# Reading a minibinder's interface with a DUF3126 family protein

The surface this binder covers is a stretch of β-strands with neighbouring loops and a little helix, where acidic side chains lie among hydrophobic ones and threonines. It belongs to the target, a DUF3126 family protein from Alphaproteobacteria, and the sequence shown may be one domain of it.

Target sequence: MLHHLCRRTTKRDEQVKPEEIKKLDAYLKRTFSSTDLSVRALPKQGDTAEVYKGDEFIGTLSKDTEEGELSYHLTVTILDIDLE

Starting minibinder, 93 residues: MSREEILAELERARRELFRLLRELKRLLDESGNPVEVDDRAMRAKPGQVSPGAFRLRDANGVESLSPEQRRVFDEGQDVKRRMFYLQMDLRAQ

Backbone model:
């Protein structure tokens, strides 16, 4: 695969599947010891799921299949004002 | 979308988030609901959105919201979500 194909093409096999949503949900709950963390599908984006704390959106999980390695990236933005 | 267009959309969304925050605070006050709303959105810089924006200080506070209060709260979460994606697009520039 050439480097311009690494620009990320959100195609069908790169989508976060329902089974993956369930596993990611369980992983976050287990790893962070928090039953009110949840992972929700985002049909529009395909390769991204959303993370909620209760009913509050807090970030995303992005599926990464770069170079045949499957991983997921949890992104939560923390501003300086959030640390006060 | 160009950088300039993303920034314009972020600013529009930021103003909408401010309007929704003021509306929710008004509704809570009028109903006597003591739930407090995190107003850090008011202090974020243009082009930024705090994940804590529009958060209720009591994690169970959402259960105390009237239907109208809940609708405004949910709208705020939707605007926050859109701002988060716009900010991600901006960083990818």
């Amino acid at each position: 695969m050439l480097h311009h194909l690494c620009r990320r093409t959100t195609k069908r096999d790169e989508q976060v599947k329902p089974e993956e949503i369930k596993k990611l949900d369980a992983y976050l709950k287990r790893t962070f010891s928090s039953t009110d963390l949840s992972v929700r599908a985002l049909p529009k984006q395909g390769d991204t799921a959303e993370v909620y704390k209760g009913d509050e959106f807090i970030g995303t999980l992005s599926k990464d299949t770069e170079e045949g390695e499957l991983s997921y990236h949890l992104t939560v933005t923390i501003l300086d004002i959030d640390l006060e | 979308m160009s950088r300039e267009e993303i920034l314009a959309e972020l600013e529009r969304a930021r103003r909408e988030l401010f309007r929704l925050l003021r509306e929710l605070k008004r509704l809570l006050d009028e109903s006597g609901n003591p739930v407090e709303v995190d107003d850090r959105a008011m202090r974020a810089k243009p082009g930024q959105v705090s994940p804590g924006a529009f958060r209720l200080r009591d994690a169970n506070g959402v259960e105390s919201l009237s239907p109208e209060q809940r609708r405004v709260f949910d709208e705020g979460q939707d605007v926050k979500r859109r701002m988060f994606y716009l900010q991600m697009d901006l960083r990818a520039q």

All structures and binding changes here are computational predictions, not measurements.

The starting design meets the target in two main regions. On the binder's helix 4, Arg70, Phe73, Gln77, Lys80, Arg81, Phe84 and Tyr85 face the area around target Glu50, Asp55, Glu56, Phe57 and Thr60. The binder's helix 2 and the loop after it bring Arg40, Arg43, Gln48, Ser50 and Pro51 against the target's final segment, from Thr77 to Glu84.

Each trial mutates the reference, meaning the best design so far, and is compared with it. Mutations are always in the binder, and target residues are marked as such.

## Trial 1

What is the predicted net effect on binding when the reference takes Pro51Val?

Result: A net gain. In the binder's loop, Pro51 rests against target Thr77. Val51 instead forms a backbone-to-backbone hydrogen bond with that threonine and nestles against target Ile58 and Val76, while binder Ser50 gains contact with target Thr77 and Leu79. Proline has no backbone NH to donate, so valine plausibly helps by allowing strand-like pairing as well as hydrophobic packing. Pro51Val is carried forward.

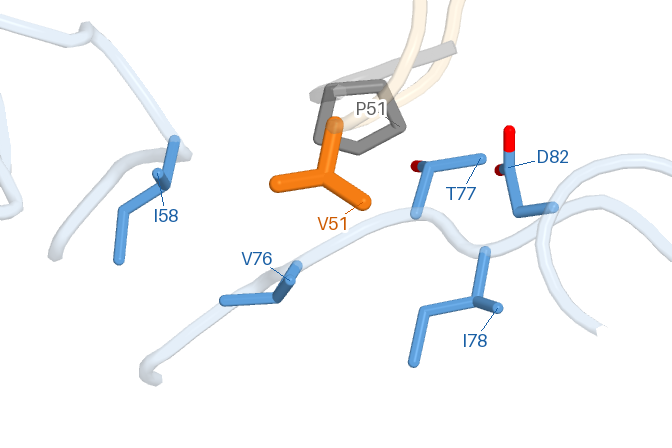
Pro51Val, with the old side chain gray, the new one orange, and target residues including Ile58, Val76 and Thr77 blue. In every panel, a dashed line is a polar contact in that particular model; the description keeps to bonds found in a majority of the models.

## Trial 2

Are Phe73Leu and Tyr85Phe together tolerated without loss of predicted affinity?

Result: Yes, with affinity about unchanged in the model. Both sit on helix 4. Leu73 gives up the phenylalanine's contacts with target Asp55 and Glu56. Phe85 loses the tyrosine's hydrogen bond to target Glu50 but extends its packing to target Thr48, Phe57 and Thr60. Losses and gains may cancel, though the pair cannot be separated here. The reference stays.

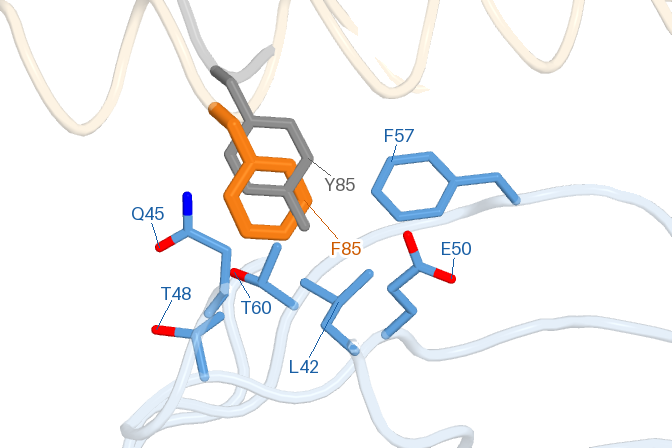
Tyr85Phe among target Leu42, Thr48, Glu50, Phe57 and Thr60.

## Trial 3

Is Gly52Ala expected to be a gain-of-affinity mutation?

Result: No, it reduces predicted affinity. This loop position only grazes target Asp82, as either glycine or alanine. Elsewhere, binder Ser50 loses contact with target Thr77 and binder Phe84 gains contact with target Thr60. These small changes do not clearly explain the loss. Gly52 is retained.

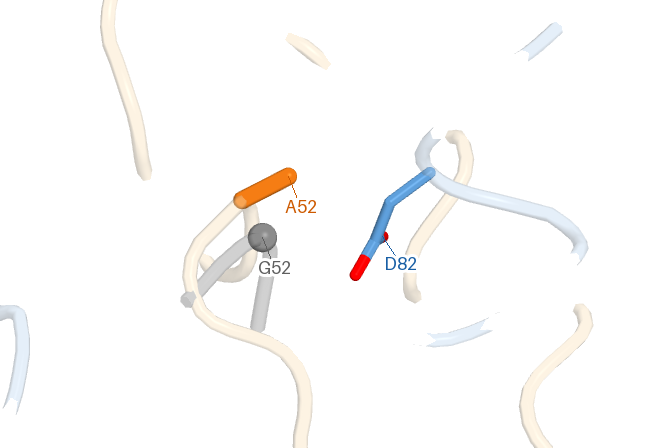
Gly52Ala beside target Asp82.

## Trial 4

Is Phe84His likely to make the binder stickier toward the target?

Result: Yes, it is predicted to be stickier. In the reference, Phe84 on helix 4 leans only on target Phe57. His84 keeps that contact, adds target Gly59, Thr60 and Thr75, and hydrogen bonds to Thr60. A polar ring seems to suit this threonine-lined patch, enough to outweigh losses elsewhere, including the hydrogen bond from binder Arg81 to target Tyr52. Phe84His joins Pro51Val in the reference.

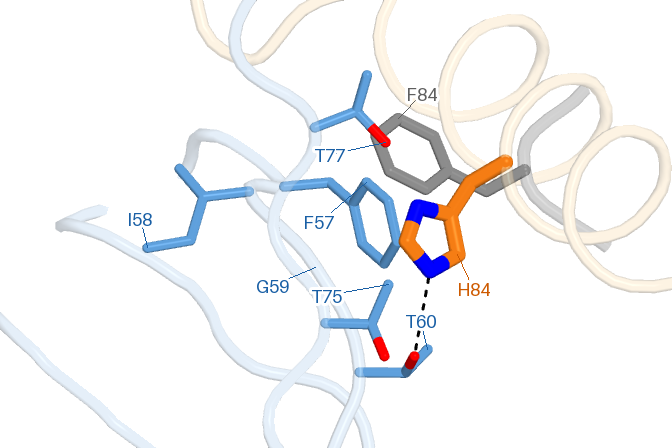
Phe84His with target Phe57, Gly59, Thr60 and Thr75.

## Trial 5

Is the Leu21Ala variant predicted to bind the target worse than the reference does?

Result: No, it is computed to be roughly equivalent. Position 21 lies on helix 1, where neither leucine nor alanine makes lasting contact with the target, which probably explains why trimming it matters so little. The mutation is not kept.

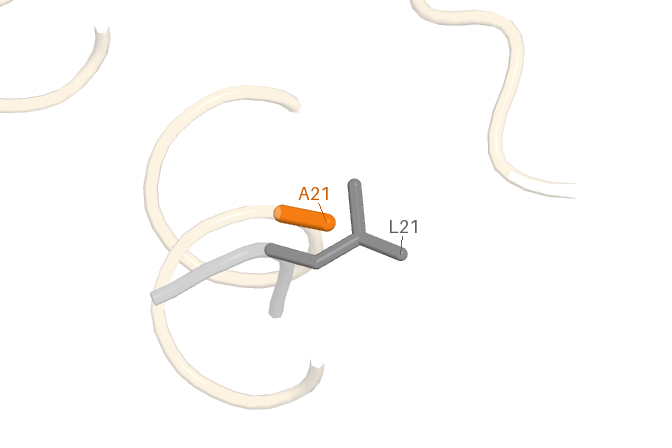
Leu21Ala, with no target residue near enough to draw.

## Trial 6

In which direction do Arg43Met and Gln77Phe together shift predicted affinity?

Result: Sharply downward. In the reference, Arg43 on helix 2 touches target Ile81 and forms a salt bridge with target Glu84. Gln77 on helix 4 lies against target Glu56 and hydrogen bonds to the backbone of target Phe57. The variant cannot be placed reliably on the target, so its contacts are unknown. Neither new side chain can supply those polar interactions, a likely cause, but the blame cannot be divided. Both mutations are dropped.

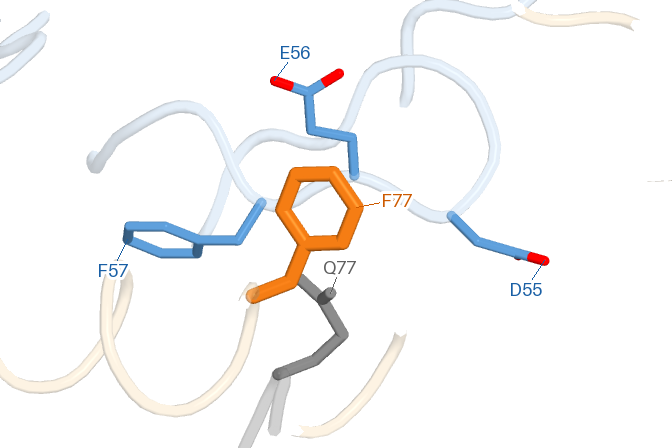
Gln77Phe near target Asp55, Glu56 and Phe57.

## Trial 7

With His84 now in the reference, is Gly52Ala a gain-of-affinity mutation?

Result: No, predicted affinity is about unchanged. Alanine, like glycine, merely brushes target Asp82 from the loop. The same mutation is harmful in Trial 3, so its cost may depend on the surrounding design, but it helps in neither setting. The reference keeps glycine.

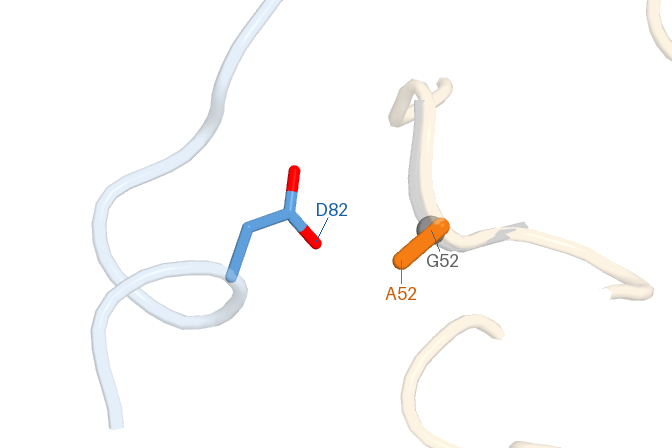
Gly52Ala and nearby target Asp82.

## Trial 8

What is the net effect on modelled binding of combining Arg81His with Tyr85His?

Result: A large net loss. On helix 4, Arg81 lies across target Glu50 and Phe57 and forms a salt bridge with the glutamate. His81 keeps that packing and adds target Leu42, but offers a hydrogen bond in place of the salt bridge. His85 touches only target Thr48, losing the tyrosine's hydrogen bond to target Glu50 and its packing there and on target Thr60. A weaker hold around the glutamate is a reasonable explanation, with either mutation possibly responsible. Neither is kept.

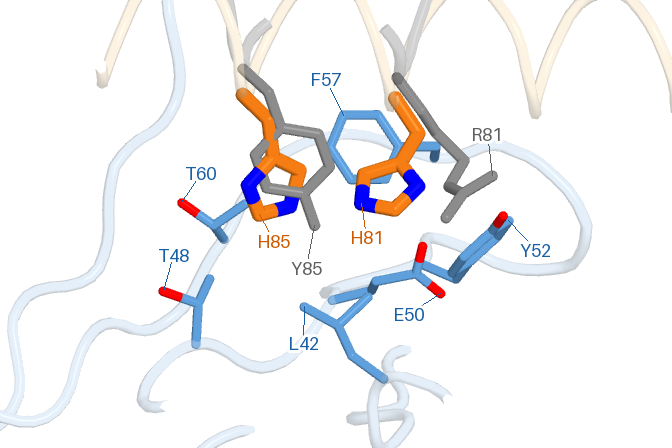
Arg81His and Tyr85His with target Leu42, Thr48, Glu50, Phe57 and Thr60.

## Trial 9

Is Phe73Val tolerated without loss of affinity?

Result: No, predicted affinity is lost. Phe73 reaches from helix 4 to target Asp55 and Glu56, whereas valine holds neither. The binder shifts, gaining salt bridges to target Asp80 and Asp82 but losing the contacts of its Gln48 and Ser50 with target Leu79, and Ser50's hydrogen bond to target Asp82. Valine is probably too short. Leucine also loses contact here in Trial 2, but that variant holds level, perhaps helped by Tyr85Phe or by leucine's better fit to a helix. The reference stays.

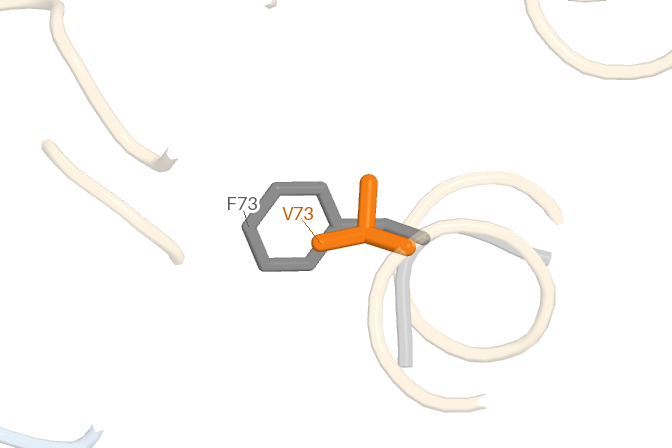
Phe73Val, with the old binder laid onto the new pose and no target residue close enough to draw.

## Trial 10

Are Phe54Lys and His84Thr together likely to make the binder stickier?

Result: No, it is predicted to be far less sticky. Loop position 54 has no stable contact with the target before or after. Thr84 touches target Phe57 and Thr77 but loses the histidine's contacts with target Gly59, Thr60 and Thr75, hydrogen bond included. The binder also moves, and its Arg43 loses the salt bridge to target Glu84. Removing histidine is the more visible cause, though Lys54 could disturb the binder's own loop. Both mutations are discarded.

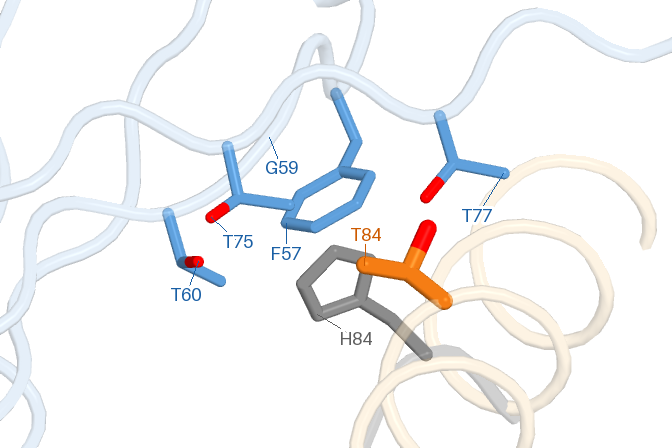
His84Thr with target Phe57, Gly59, Thr60, Thr75 and Thr77.

## Trial 11

Is the Tyr85Ser variant worse at binding the target than the reference?

Result: Yes, it is predicted to be much worse. Tyr85 hydrogen bonds to target Glu50 and lies against both that residue and target Thr60. Serine retains a hydroxyl but makes no lasting contact. Since phenylalanine is tolerated within the pair in Trial 2, the large ring and its reach appear to matter more than simply having a hydroxyl. Tyr85 stays.

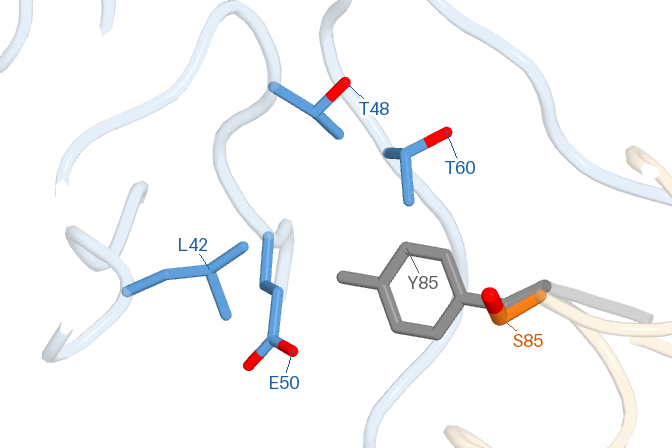
Tyr85Ser with target Leu42, Thr48, Glu50 and Thr60.

## Trial 12

Which way is Arg81Glu expected to shift affinity for the target?

Result: Downward, with a large predicted drop. Arg81 pairs with target Glu50 and rests on target Phe57, while the variant yields no trustworthy bound arrangement. The mutation would replace a salt bridge with neighbouring negative charges, so repulsion is a likely cause. Together with Trial 8, this suggests that position 81 needs a positive charge. Arginine is retained.

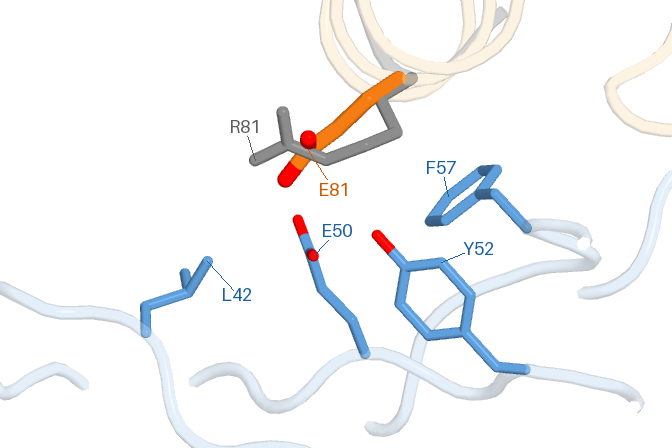
Arg81Glu laid onto the earlier design's pose, with target Leu42, Glu50, Tyr52 and Phe57.

## Trial 13

What net effect on binding is computed for Asp29Glu together with Phe73Trp?

Result: A net gain. Position 29 on helix 1 has no steady partner on the target in either form. Trp73, like phenylalanine, lies against target Asp55 and Glu56. Binder Lys80 gains a salt bridge to target Glu56 as binder Leu56 loses its backbone hydrogen bond to it, and binder Ser50 regains target Thr77. The broader ring may cover this patch better, but no variant isolates it from Asp29Glu. Both mutations enter the reference.

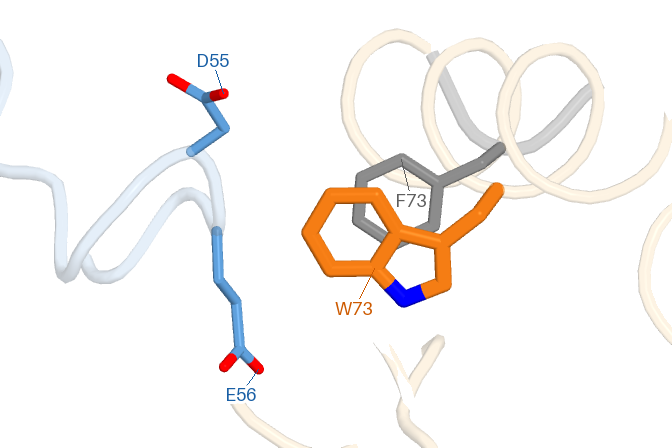
Phe73Trp beside target Asp55 and Glu56.

## Trial 14

Can the reference take His84Asp without losing affinity?

Result: No, predicted affinity falls steeply. Asp84 keeps only target Phe57, giving up the packing against target Gly59, Thr60 and Thr75 and the hydrogen bond to Thr60. Aspartate is short and brings negative charge to an already acidic target. Considering phenylalanine and threonine too, this site seems to favor a ring that can also hydrogen bond. His84 stays.

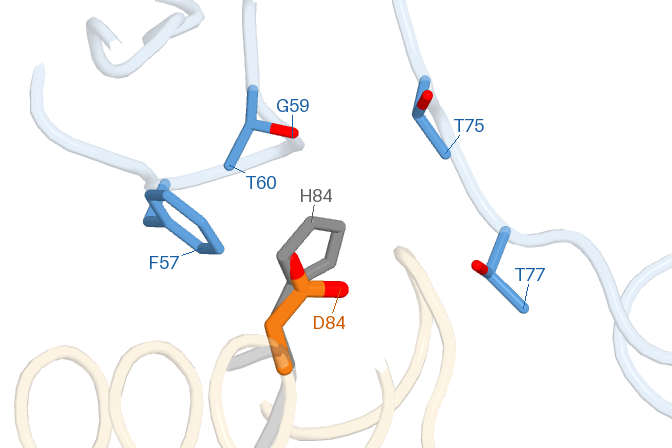
His84Asp with target Phe57, Gly59, Thr60 and Thr75.

## Trial 15

Do Ala44Ser and Arg55Asn together bring a gain in affinity?

Result: No, they reduce predicted affinity. Both are loop positions. Ala44 skims target Ile81, and serine has only glancing contact with target Leu79 and Ile81. Asn55 still touches target Glu56 but cannot form the arginine's salt bridge, and binder Lys80 loses its bridge to the same residue. Lost charge pairing is the likelier explanation, though Ala44Ser is not tested alone. Neither mutation is kept.

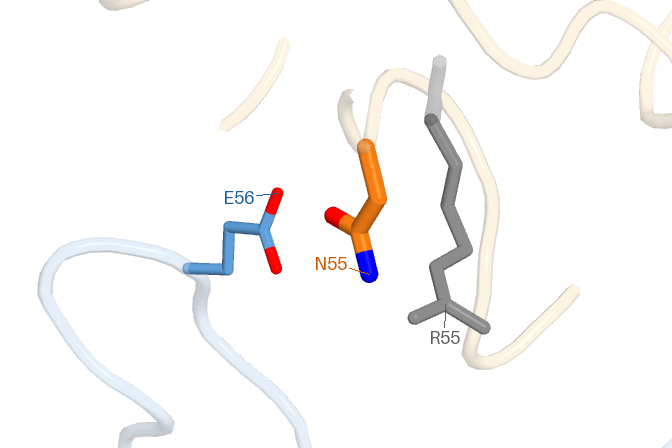
Arg55Asn beside target Glu56.

## Trial 16

Is the binder likely to be stickier with Ser50Thr and Gln77Met?

Result: No, it is modelled as much less sticky. In the loop, Ser50 fits against target Thr77, Ile78 and Leu79 and hydrogen bonds to target Asp82, whereas Thr50 scarcely reaches target Leu79 and Ile81. Met77 keeps contact with target Glu56 but loses the glutamine's hydrogen bond to the backbone of target Phe57. Binder Arg40, Gln48 and Val51 also lose contacts. Threonine's extra methyl may crowd the loop, and methionine lacks an amide, so either could contribute. The reference stays.

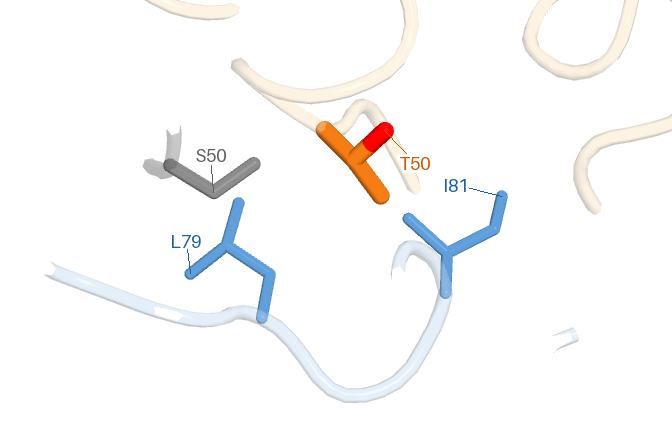
Ser50Thr, with the old binder laid onto the new pose, near target Leu79 and Ile81.

## Trial 17

Does the variant with Arg40Gln and Ser50Ala bind worse than the reference?

Result: Yes, it is predicted to be far worse. Arg40 on helix 2 hydrogen bonds to the backbone of target Asp82 and Glu84, and binder Ser50 also bonds to that aspartate. The variant's position on the target is too uncertain to read contacts from. Glutamine is shorter than arginine and neutral, and alanine has no hydroxyl, so together they may release the target's final segment. Both are dropped.

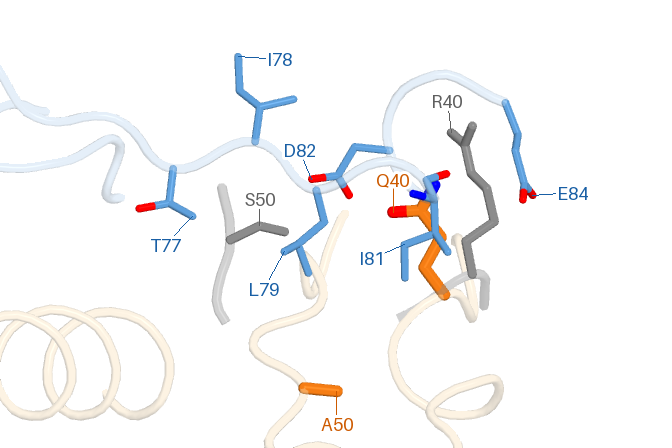
Arg40Gln and Ser50Ala laid onto the earlier design's pose, with target Thr77, Leu79, Asp82 and Glu84.

## Trial 18

In which direction do Arg40Trp and Ser50Tyr move predicted affinity?

Result: Steeply downward. Again, no dependable complex emerges. Bulky aromatics are unlikely to reproduce the hydrogen bonds that Arg40 and Ser50 make around target Asp82, and tyrosine may not fit where serine tucks against target Thr77, Ile78 and Leu79. The separate costs are unknown, and neither mutation is kept.

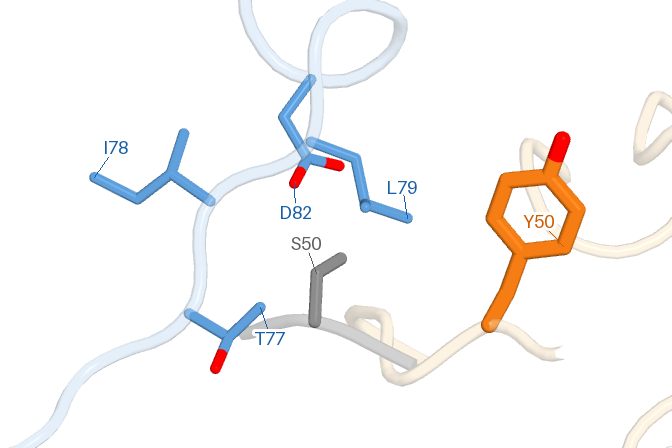
Ser50Tyr laid onto the earlier design's pose, with target Thr77, Ile78, Leu79 and Asp82.

## The best design

The best design is the reference established in Trial 13. It carries Asp29Glu, Pro51Val, Phe73Trp and Phe84His, has a confidently modelled interface, and is predicted to bind far better than the starting design.

Final sequence: MSREEILAELERARRELFRLLRELKRLLEESGNPVEVDDRAMRAKPGQVSVGAFRLRDANGVESLSPEQRRVWDEGQDVKRRMHYLQMDLRAQ

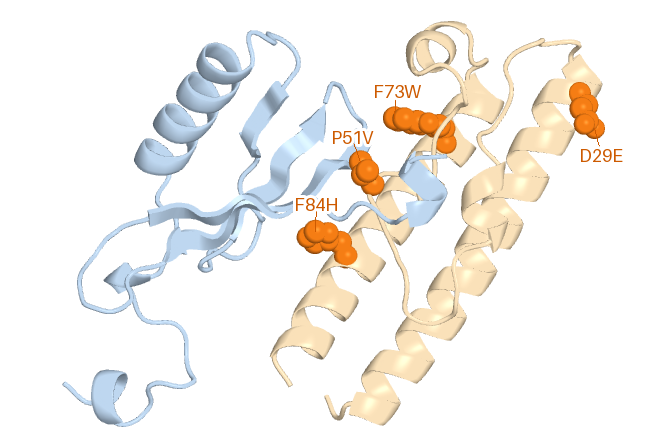
The whole final complex, with the target pale blue, the binder pale orange, and side chains that differ from the start as orange spheres.

## What this target wants from a binder

Along the binder's helix 4, the predictions favor a positive Arg81 opposite target Glu50, a large aromatic at 85, and a hydrogen-bonding ring, histidine, at 84 beside target Thr60. They also favor a broad aromatic at 73 over target Asp55 and Glu56. In the loop, they favor valine at 51, which offers hydrophobic packing and a backbone able to pair with target Thr77.

On the evidence of paired mutations only, the predictions also favor keeping a small hydroxyl side chain at 50, an amide at 77 for the backbone of target Phe57, and arginines at 40, 43 and 55 facing target Asp82, Glu84 and Glu56.

They disfavor acidic side chains at binder positions 81 and 84, small replacements for the rings at 73 and 85, and combinations that trade the polar anchors for hydrophobic or bulky residues.